# Mutating a nanobody against ribosomal protein bS6

The target was bS6, a protein of the small ribosomal subunit, from Alphaproteobacteria: MSNYEHVIISRPDISSTQVEEMVKHLGEKLKPLGGKVVGTEYWGLKNLAYRIKKNRKAHYSMLQIEAPAAAIHEIERQHRINEDILRYMSIRVEEFPEGPSPIMAKREERRRRDESDRR

The starting binder was a 122-residue nanobody: QVQLVESGGALVQPGGSLRLSCAASGFTPIIYRYRWYRQAPGKEREWVAGILSISDKTSYEDSVEGRFTISRDDARNTVYLQMNSLKPEDTAVYYCTKTDYDFELSRTYEYWGQGTQVTVSS

A model of the two together, with the target as the first chain:
């Protein structure tokens, strides 16, 4: 179980509402795979640094996901066949900006127990 | 290739203010995220604040919200942490980090500075 920032770049000719729905569906697909969406950010319709499939713009979306690696690999597999998705990437992070990662929280709990045992 | 250099750490009295700077050198992609972390002696490193380039969305750890402000200057490739109403518990080495998103290679790069010491005592 790890924390991921998952970024999706979508075709500019779909609406932001369609992007929002796609992101919601992704969250629902993650649940049976043992994953959980902790937060989402819509970053807007932005210029690309280079053309992707003849597009100069794309919708940028980010999801903060807690999931096993296998769940991330499965949603990436599904993205490869989704014609609305131009690019995607997943970044394993130790913590999301608004709190400690699950790994950091477990380490702090163990450290507190060790300090108590020293008595 | 990216290097981060923090500056601005100092000794200040409680209630004082400091502004930390973190200058990044090298290529900067469209999407990147700056974060500040801090580590006090004998404690685990903790996240303090973050800012995302594309949206300028900021976020803060609860104990610093309302007192600290993260901002960036794209022209200077620099991120700032304005620290107000400083308390002794804010004493730590403050680290700047940058995560660059490379969609061409489908990976990220994470860079860390060497840190700058902030000491809050009378």
């Amino acid at each position: 179980m790890s924390n991921y920032e998952h970024v999706i770049i979508s075709r500019p000719d779909i609406s932001s509402t369609q992007v929002e729905e796609m992101v919601k569906h992704l969250g629902e697909k993650l649940k049976p795979l043992g994953g959980k969406v902790v937060g989402t950010e819509y970053w807007g319709l932005k210029n690309l640094a280079y053309r992707i499939k003849k597009n100069r713009k794309a919708h940028y979306s980010m999801l903060q996901i807690e999931a096993p690696a296998a769940a991330i690999h499965e949603i990436e597999r599904q993205h490869r066949i989704n014609e609305d998705i131009l690019r995607y990437m997943s970044i394993r992070v130790e913590e999301f900006p608004e709190g400690p990662s699950p790994i950091m929280a477990k380490r702090e709990e163990r450290r507190r127990r060790d300090e108590s045992d020293r008595r | 290739q990216v290097q981060l250099v923090e500056s601005g750490g100092a000794l200040v009295q409680p209630g004082g203010s400091l502004r930390l700077s973190c200058a990044a050198s090298g290529f900067t992609p469209i999407i990147y995220r700056y974060r500040w972390y801090r580590q006090a002696p004998g404690k685990e490193r903790e996240w303090v604040a973050g800012i995302l380039s594309i949206s300028d969305k900021t976020s803060y750890e609860d104990s610093v919200e309302g007192r600290f402000t993260i901002s960036r200057d794209d022209a200077r490739n620099t991120v700032y942490l304005q620290m107000n109403s400083l308390k002794p518990e804010d004493t730590a080495v403050y680290y700047c980090t940058k995560t660059d998103y490379d969609f061409e290679l489908s990976r990220t790069y994470e860079y860390w500075g060497q840190g700058t010491q902030v000491t809050v005592s009378s």

The site lay mainly on the target's β-strands. It offered hydrophobic side chains (V7, I9, M89, I91), aromatic rings (W43, Y60) and charged groups (E5, E41, K46, R87), bordered by loops carrying A49, Y50, P97 and E98. Residues are numbered sequentially along each chain, without an antibody numbering scheme, and every mutation is in the binder.

All structures and binding outcomes here were predicted, with no experimental measurements behind them. Each step was compared with the current lead, the best design up to that point.

## 1. P29F/I31V/R107A

In CDR1, I31 rested against target W43 and Y60, while P29 made no lasting contact. R107 in CDR3 only grazed target M89. The variant's predicted grip on the target was looser than the starting design's.

No reliable pose emerged. The shorter valine may have covered the two rings less well, but its effect could not be separated from those of the other mutations.

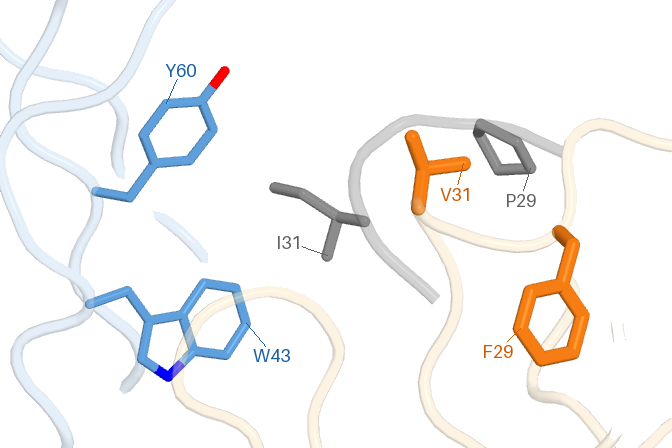
I31V and P29F are overlaid on the earlier pose near target W43 and Y60, with old side chains gray, new ones orange and target residues blue. Dashes in these pictures mark polar contacts in a single prediction; the discussion ignores those that don't recur across predictions.

## 2. L52T/I54F/K57R

In CDR2, L52 touched target W43, I54 lay against target W43, K46 and Y60, and K57 formed a salt bridge with target E41. The mutations rendered the binder less potent in the prediction.

The variant could not be placed with confidence. A more polar threonine and a bulkier phenylalanine plausibly disturbed the fit around target W43.

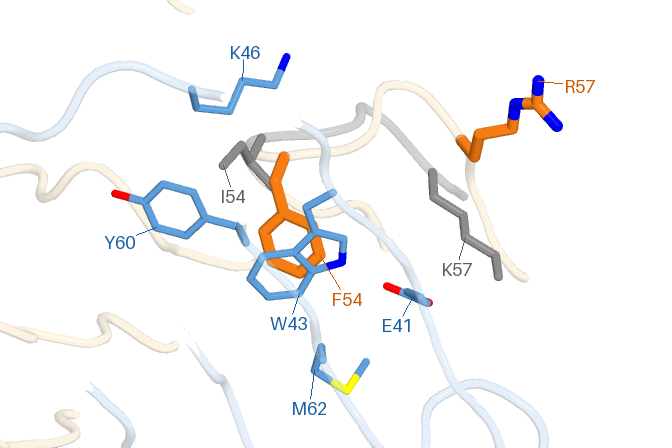
K57R and I54F are overlaid on the earlier pose near target E41, W43, K46 and Y60.

## 3. D102L/F103S

In CDR3, D102 brushed target M89, while F103 covered target V7, I9 and M89. According to the prediction, this variant bound worse than the current lead.

Its contacts were uncertain. A small, polar serine would leave the hydrophobic patch poorly covered, although D102L may also have contributed.

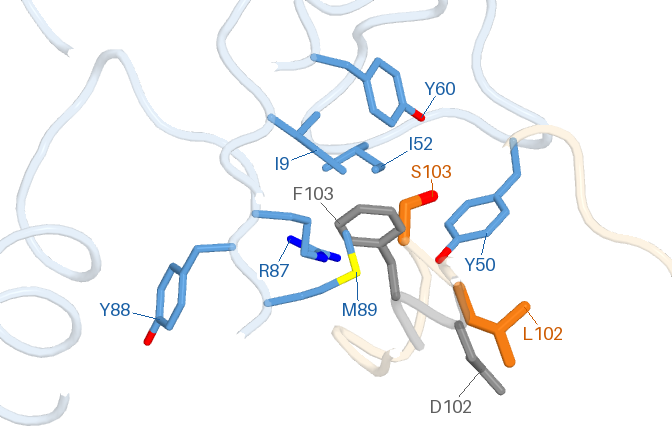
F103S and D102L are shown with target I9, Y50, Y60, R87 and M89.

## 4. R33S

R33 in CDR1 formed salt bridges with target E5 and E41. Put simply, R33S was predicted to make the binder stick less tightly.

There was no dependable pose, but this single mutation tied the loss to position 33. Serine has neither arginine's reach nor its charge, so it probably left the glutamates without a partner there.

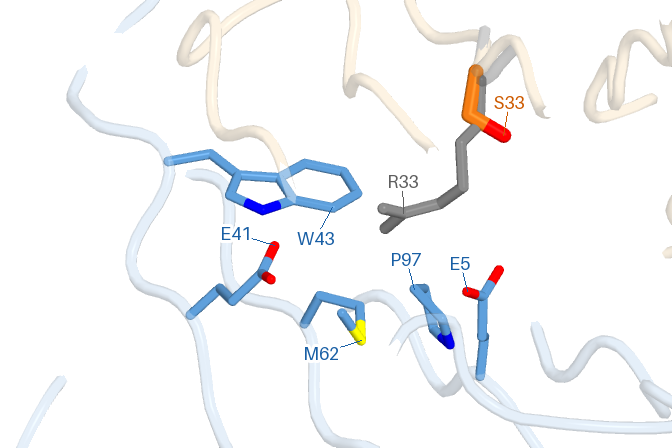
R33S is overlaid on the earlier pose near target E5, E41 and W43.

## 5. L52T/F103L/S106G

L52 leaned on target W43, F103 sat over target V7, I9 and M89, and S106 in CDR3 skimmed target Y88 and M89. With these mutations, predicted binding suffered.

The binding geometry was unresolved. L52T had now appeared in two weaker variants, though never alone, and reduced packing at either position 52 or 103 could have been responsible.

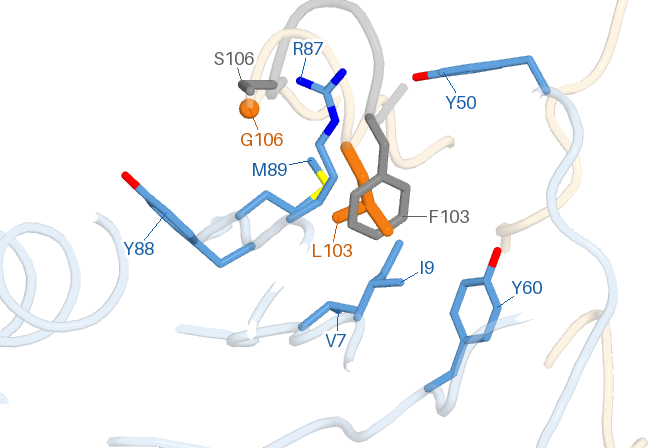
F103L and S106G are overlaid on the earlier pose near target V7, I9, Y88 and M89.

## 6. I31F/R33H/L52V

I31 and L52 both met target W43, I31 also reached target Y60, and R33 paired with target E5 and E41. Against the current lead, the computed result was worse.

No trustworthy pose was obtained. Histidine is shorter than arginine and mostly neutral, so lost charge pairing was a likely contributor, as in step 4. The two hydrophobic replacements were not tested separately.

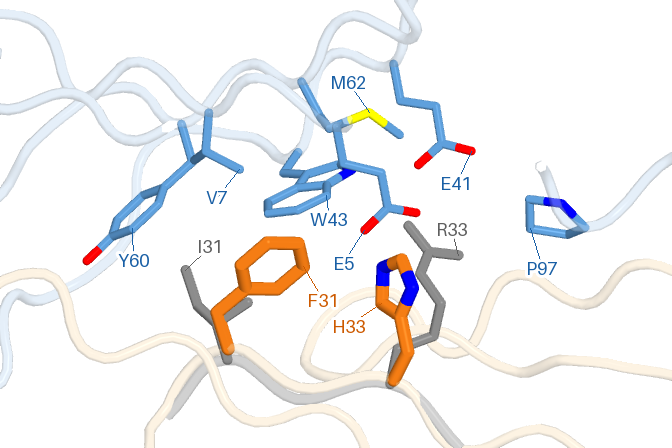
I31F and R33H are overlaid on the earlier pose near target E5, E41, W43 and Y60.

## 7. I30V/I54V/Y101E

I30 in CDR1 touched target A49, and I54 met target W43, K46 and Y60. Y101 in CDR3 hydrogen-bonded to target E5 and lay across target V7, M89 and I91. The variant's modelled grip was looser than before.

Its placement was uncertain. Glutamate at 101 would remove an aromatic surface and bring negative charge near target E5, a plausible penalty alongside the two shortened side chains.

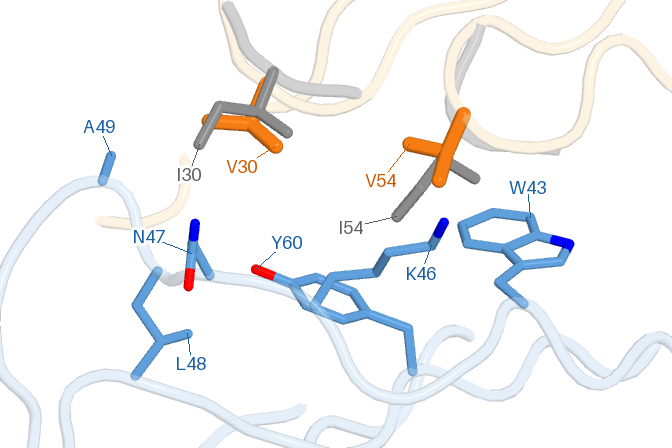
I30V and I54V are overlaid on the earlier pose near target W43, K46, A49 and Y60.

## 8. I54W/F103H

I54 nestled against target W43, K46 and Y60, and F103 against target V7, I9 and M89. The pair rendered the binder less potent at binding the target, as computed.

The new contacts could not be assigned. Tryptophan may have crowded its neighbours, or histidine may have been too polar for the hydrophobic patch.

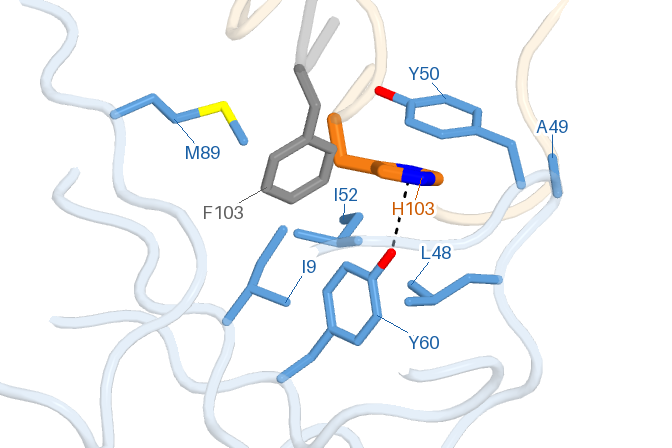
F103H is shown with target I9, Y50, Y60 and M89.

## 9. I30F/R33D

I30 contacted target A49, while R33 bridged target E5 and E41. According to the prediction, the variant bound worse than the current lead.

No convincing pose resulted. Aspartate would turn attraction to the glutamates into repulsion, which was consistent with step 4, but the part played by I30F remained unknown.

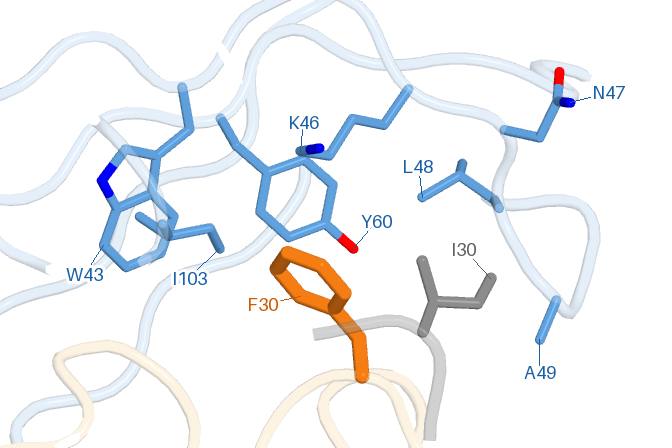
I30F is shown with target N47, L48, A49 and Y60.

## 10. D102Y

D102 made only glancing contact with target M89. Predicted binding suffered with D102Y, and the starting design remained the current lead.

The variant had no reliable pose, and so faint an original contact did not explain the loss. Aspartate may have helped to shape CDR3.

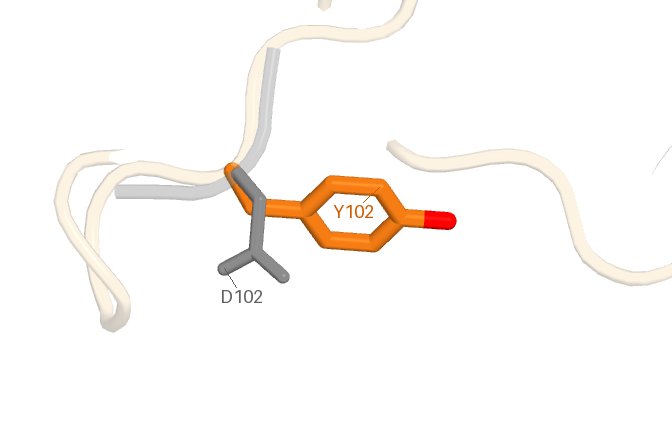
D102Y is overlaid on the earlier pose, with no target residue close enough to draw.

## 11. I30R/E110I

I30 rested on target A49, and E110 in CDR3 had no steady partner on the target. Set against the current lead, the variant was predicted to bind far better, and it became the new lead.

R30 hydrogen-bonded to the backbone of target N47, and I110 settled against target I91. The pose shifted: binder R33 and R35 both gained salt bridges to target E98, while K57 lost its bridge to target E41. Removing a carboxylate near a hydrophobic patch and making the binder more positive probably suited this glutamate-rich site, although neither mutation could be credited alone.

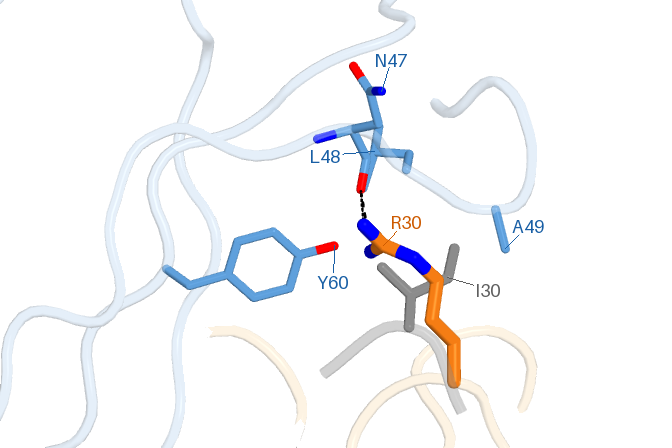
I30R is shown with target N47, L48, A49 and Y60.

## 12. S55N

S55 in CDR2 had no persistent contact with the target. Put simply, S55N was expected to leave the binder sticking about as before, and it was not carried forward.

N55 hydrogen-bonded to the backbone of target W43, and binder Y37, I54 and E104 gained interactions with target P97, K46 and Y50, respectively. However, binder R33, Y101 and F103 lost packing against target E98, V7 and Y60, respectively. The gains and losses may have cancelled.

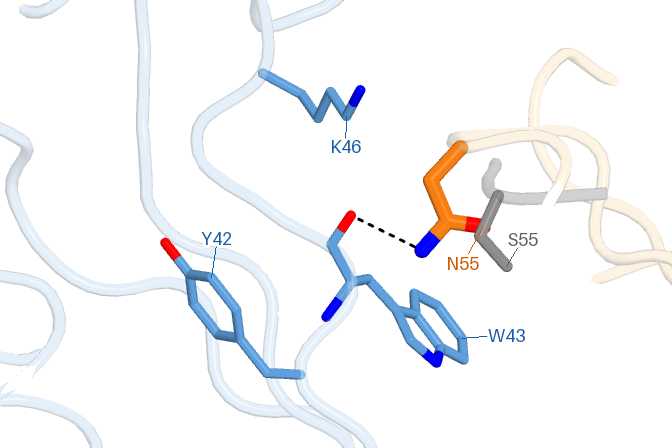
S55N is shown with target Y42, W43 and K46.

## 13. R30S/Y101W/F103I

R30 bonded to the backbone of target N47. Y101 hydrogen-bonded to target E5 and touched target V7, W43 and M89. F103 covered target V7, I9, Y60 and M89, with a backbone hydrogen bond to target R87. The variant's predicted grip was about as tight as before, so the current lead stayed.

S30 made no steady contact, and W101 kept the packing without the bond to target E5. I103 lay against target I9, Y60 and R87, with backbone hydrogen bonds to target Y50 and R87. Hydrophobic bulk at 101 and 103 therefore seemed to matter more than exact identity, and the R30 bond seemed dispensable, although compensation among the mutations was possible.

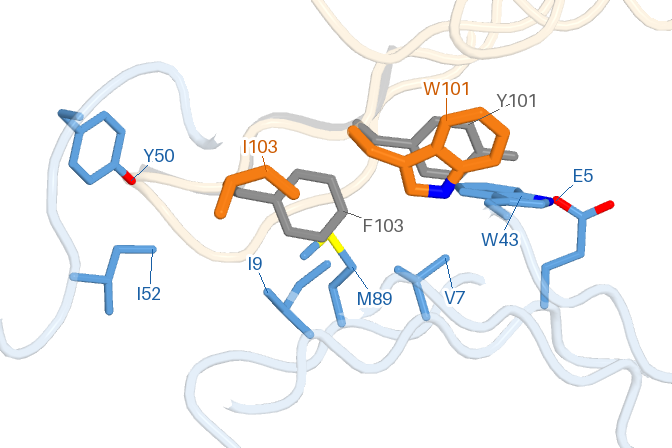
F103I and Y101W are shown with target E5, V7, I9, W43, Y50 and M89.

## 14. R33Y/S106L/T108G

R33 now formed salt bridges with target E41 and E98. In CDR3, S106 lightly touched target R87, Y88 and M89, and T108 pressed on target I91. The mutations rendered the binder more potent in the prediction, and all three entered the current lead.

Y33 hydrogen-bonded to target E41 and lay against target W43, L106 rested on target R87, and G108 only grazed target M89 and I91. As the pose shifted, I54 gained a backbone hydrogen bond to target K46, and Y101 reached target I91. Binder I31 lost its packing with target W43, R35 its bridge to target E98, and F103 its backbone bond to target R87. Leucine's added surface and glycine's flexibility may have seated CDR3 better, but this step alone could not assign the gain.

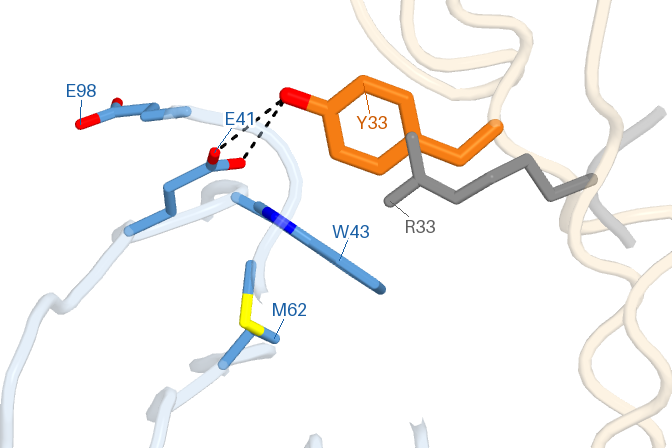
R33Y is shown with target E41, W43, M62 and E98.

## 15. Y33H/R35I

Y33 engaged target E41 and W43, and R35 in CDR1 formed a salt bridge with target E5. According to the prediction, the variant bound worse than the current lead, and it was set aside.

Neither H33 nor I35 held a steady contact. The pose moved, and I54 lost its backbone bond to target K46. Leaving both glutamates without these partners was the likely cost.

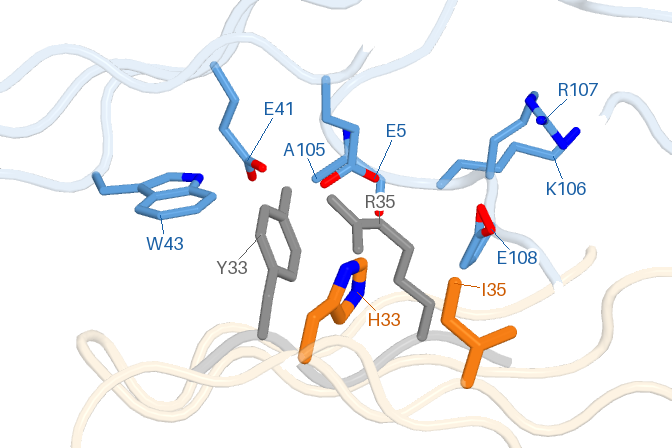
R35I and Y33H are shown with target residues including E5, E41 and W43.

## 16. Y33R

Y33 hydrogen-bonded to target E41 and packed against both that residue and target W43. With Y33R, predicted binding improved, and the variant became the current lead.

R33 again formed salt bridges with target E41 and E98. In the shifted pose, I31 regained target W43 and R35 regained its bridge to target E98. Charge pairing apparently served this position better than a neutral ring. Since only S106L/T108G now separated the lead from that of step 11, the gain in step 14 could be traced to that pair, in spite of R33Y.

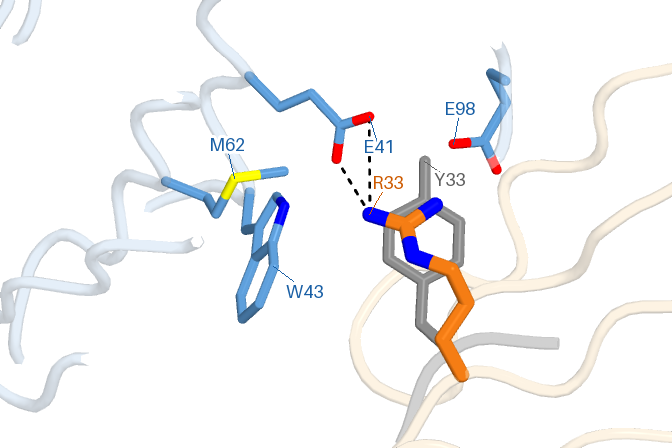
Y33R is shown with target E41, W43, M62 and E98.

## The best design and what the target favored

The best design carried I30R/S106L/T108G/E110I and was predicted to bind far better than the start, with a confidently modelled interface: QVQLVESGGALVQPGGSLRLSCAASGFTPRIYRYRWYRQAPGKEREWVAGILSISDKTSYEDSVEGRFTISRDDARNTVYLQMNSLKPEDTAVYYCTKTDYDFELLRGYIYWGQGTQVTVSS

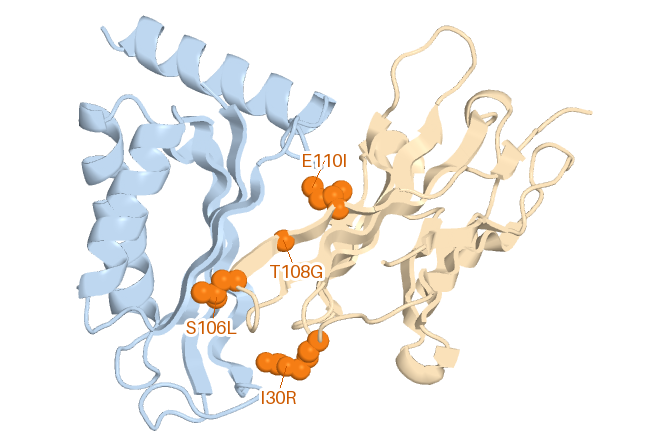
The whole final complex is shown with the target pale blue, the binder pale orange and the side chains that differ from the start as orange spheres.

The predictions favored long, positive side chains at binder positions 33 and 35, facing target E5, E41 and E98. The evidence was clearest at 33, where arginine outranked both serine and tyrosine in single mutations.

They also favored bulky hydrophobic residues at binder 101 and 103, over target V7, I9 and M89. Tyrosine and phenylalanine served there, and tryptophan and isoleucine were tolerated in one combination. Aliphatic I31, L52 and I54 surrounded target W43, and framework W47 lay against target P97 and E98. Arginine at 30 with isoleucine at 110, and leucine at 106 with glycine at 108, were favored as pairs, each adding a hydrophobic side chain against target I91 or R87.

The predictions argued against short or acidic residues at binder 33 and against tyrosine in place of D102. With less certainty, because those mutations came in groups, they also disfavored removing R35, placing glutamate at 101 or polar residues at 103, and resizing the side chains around target W43.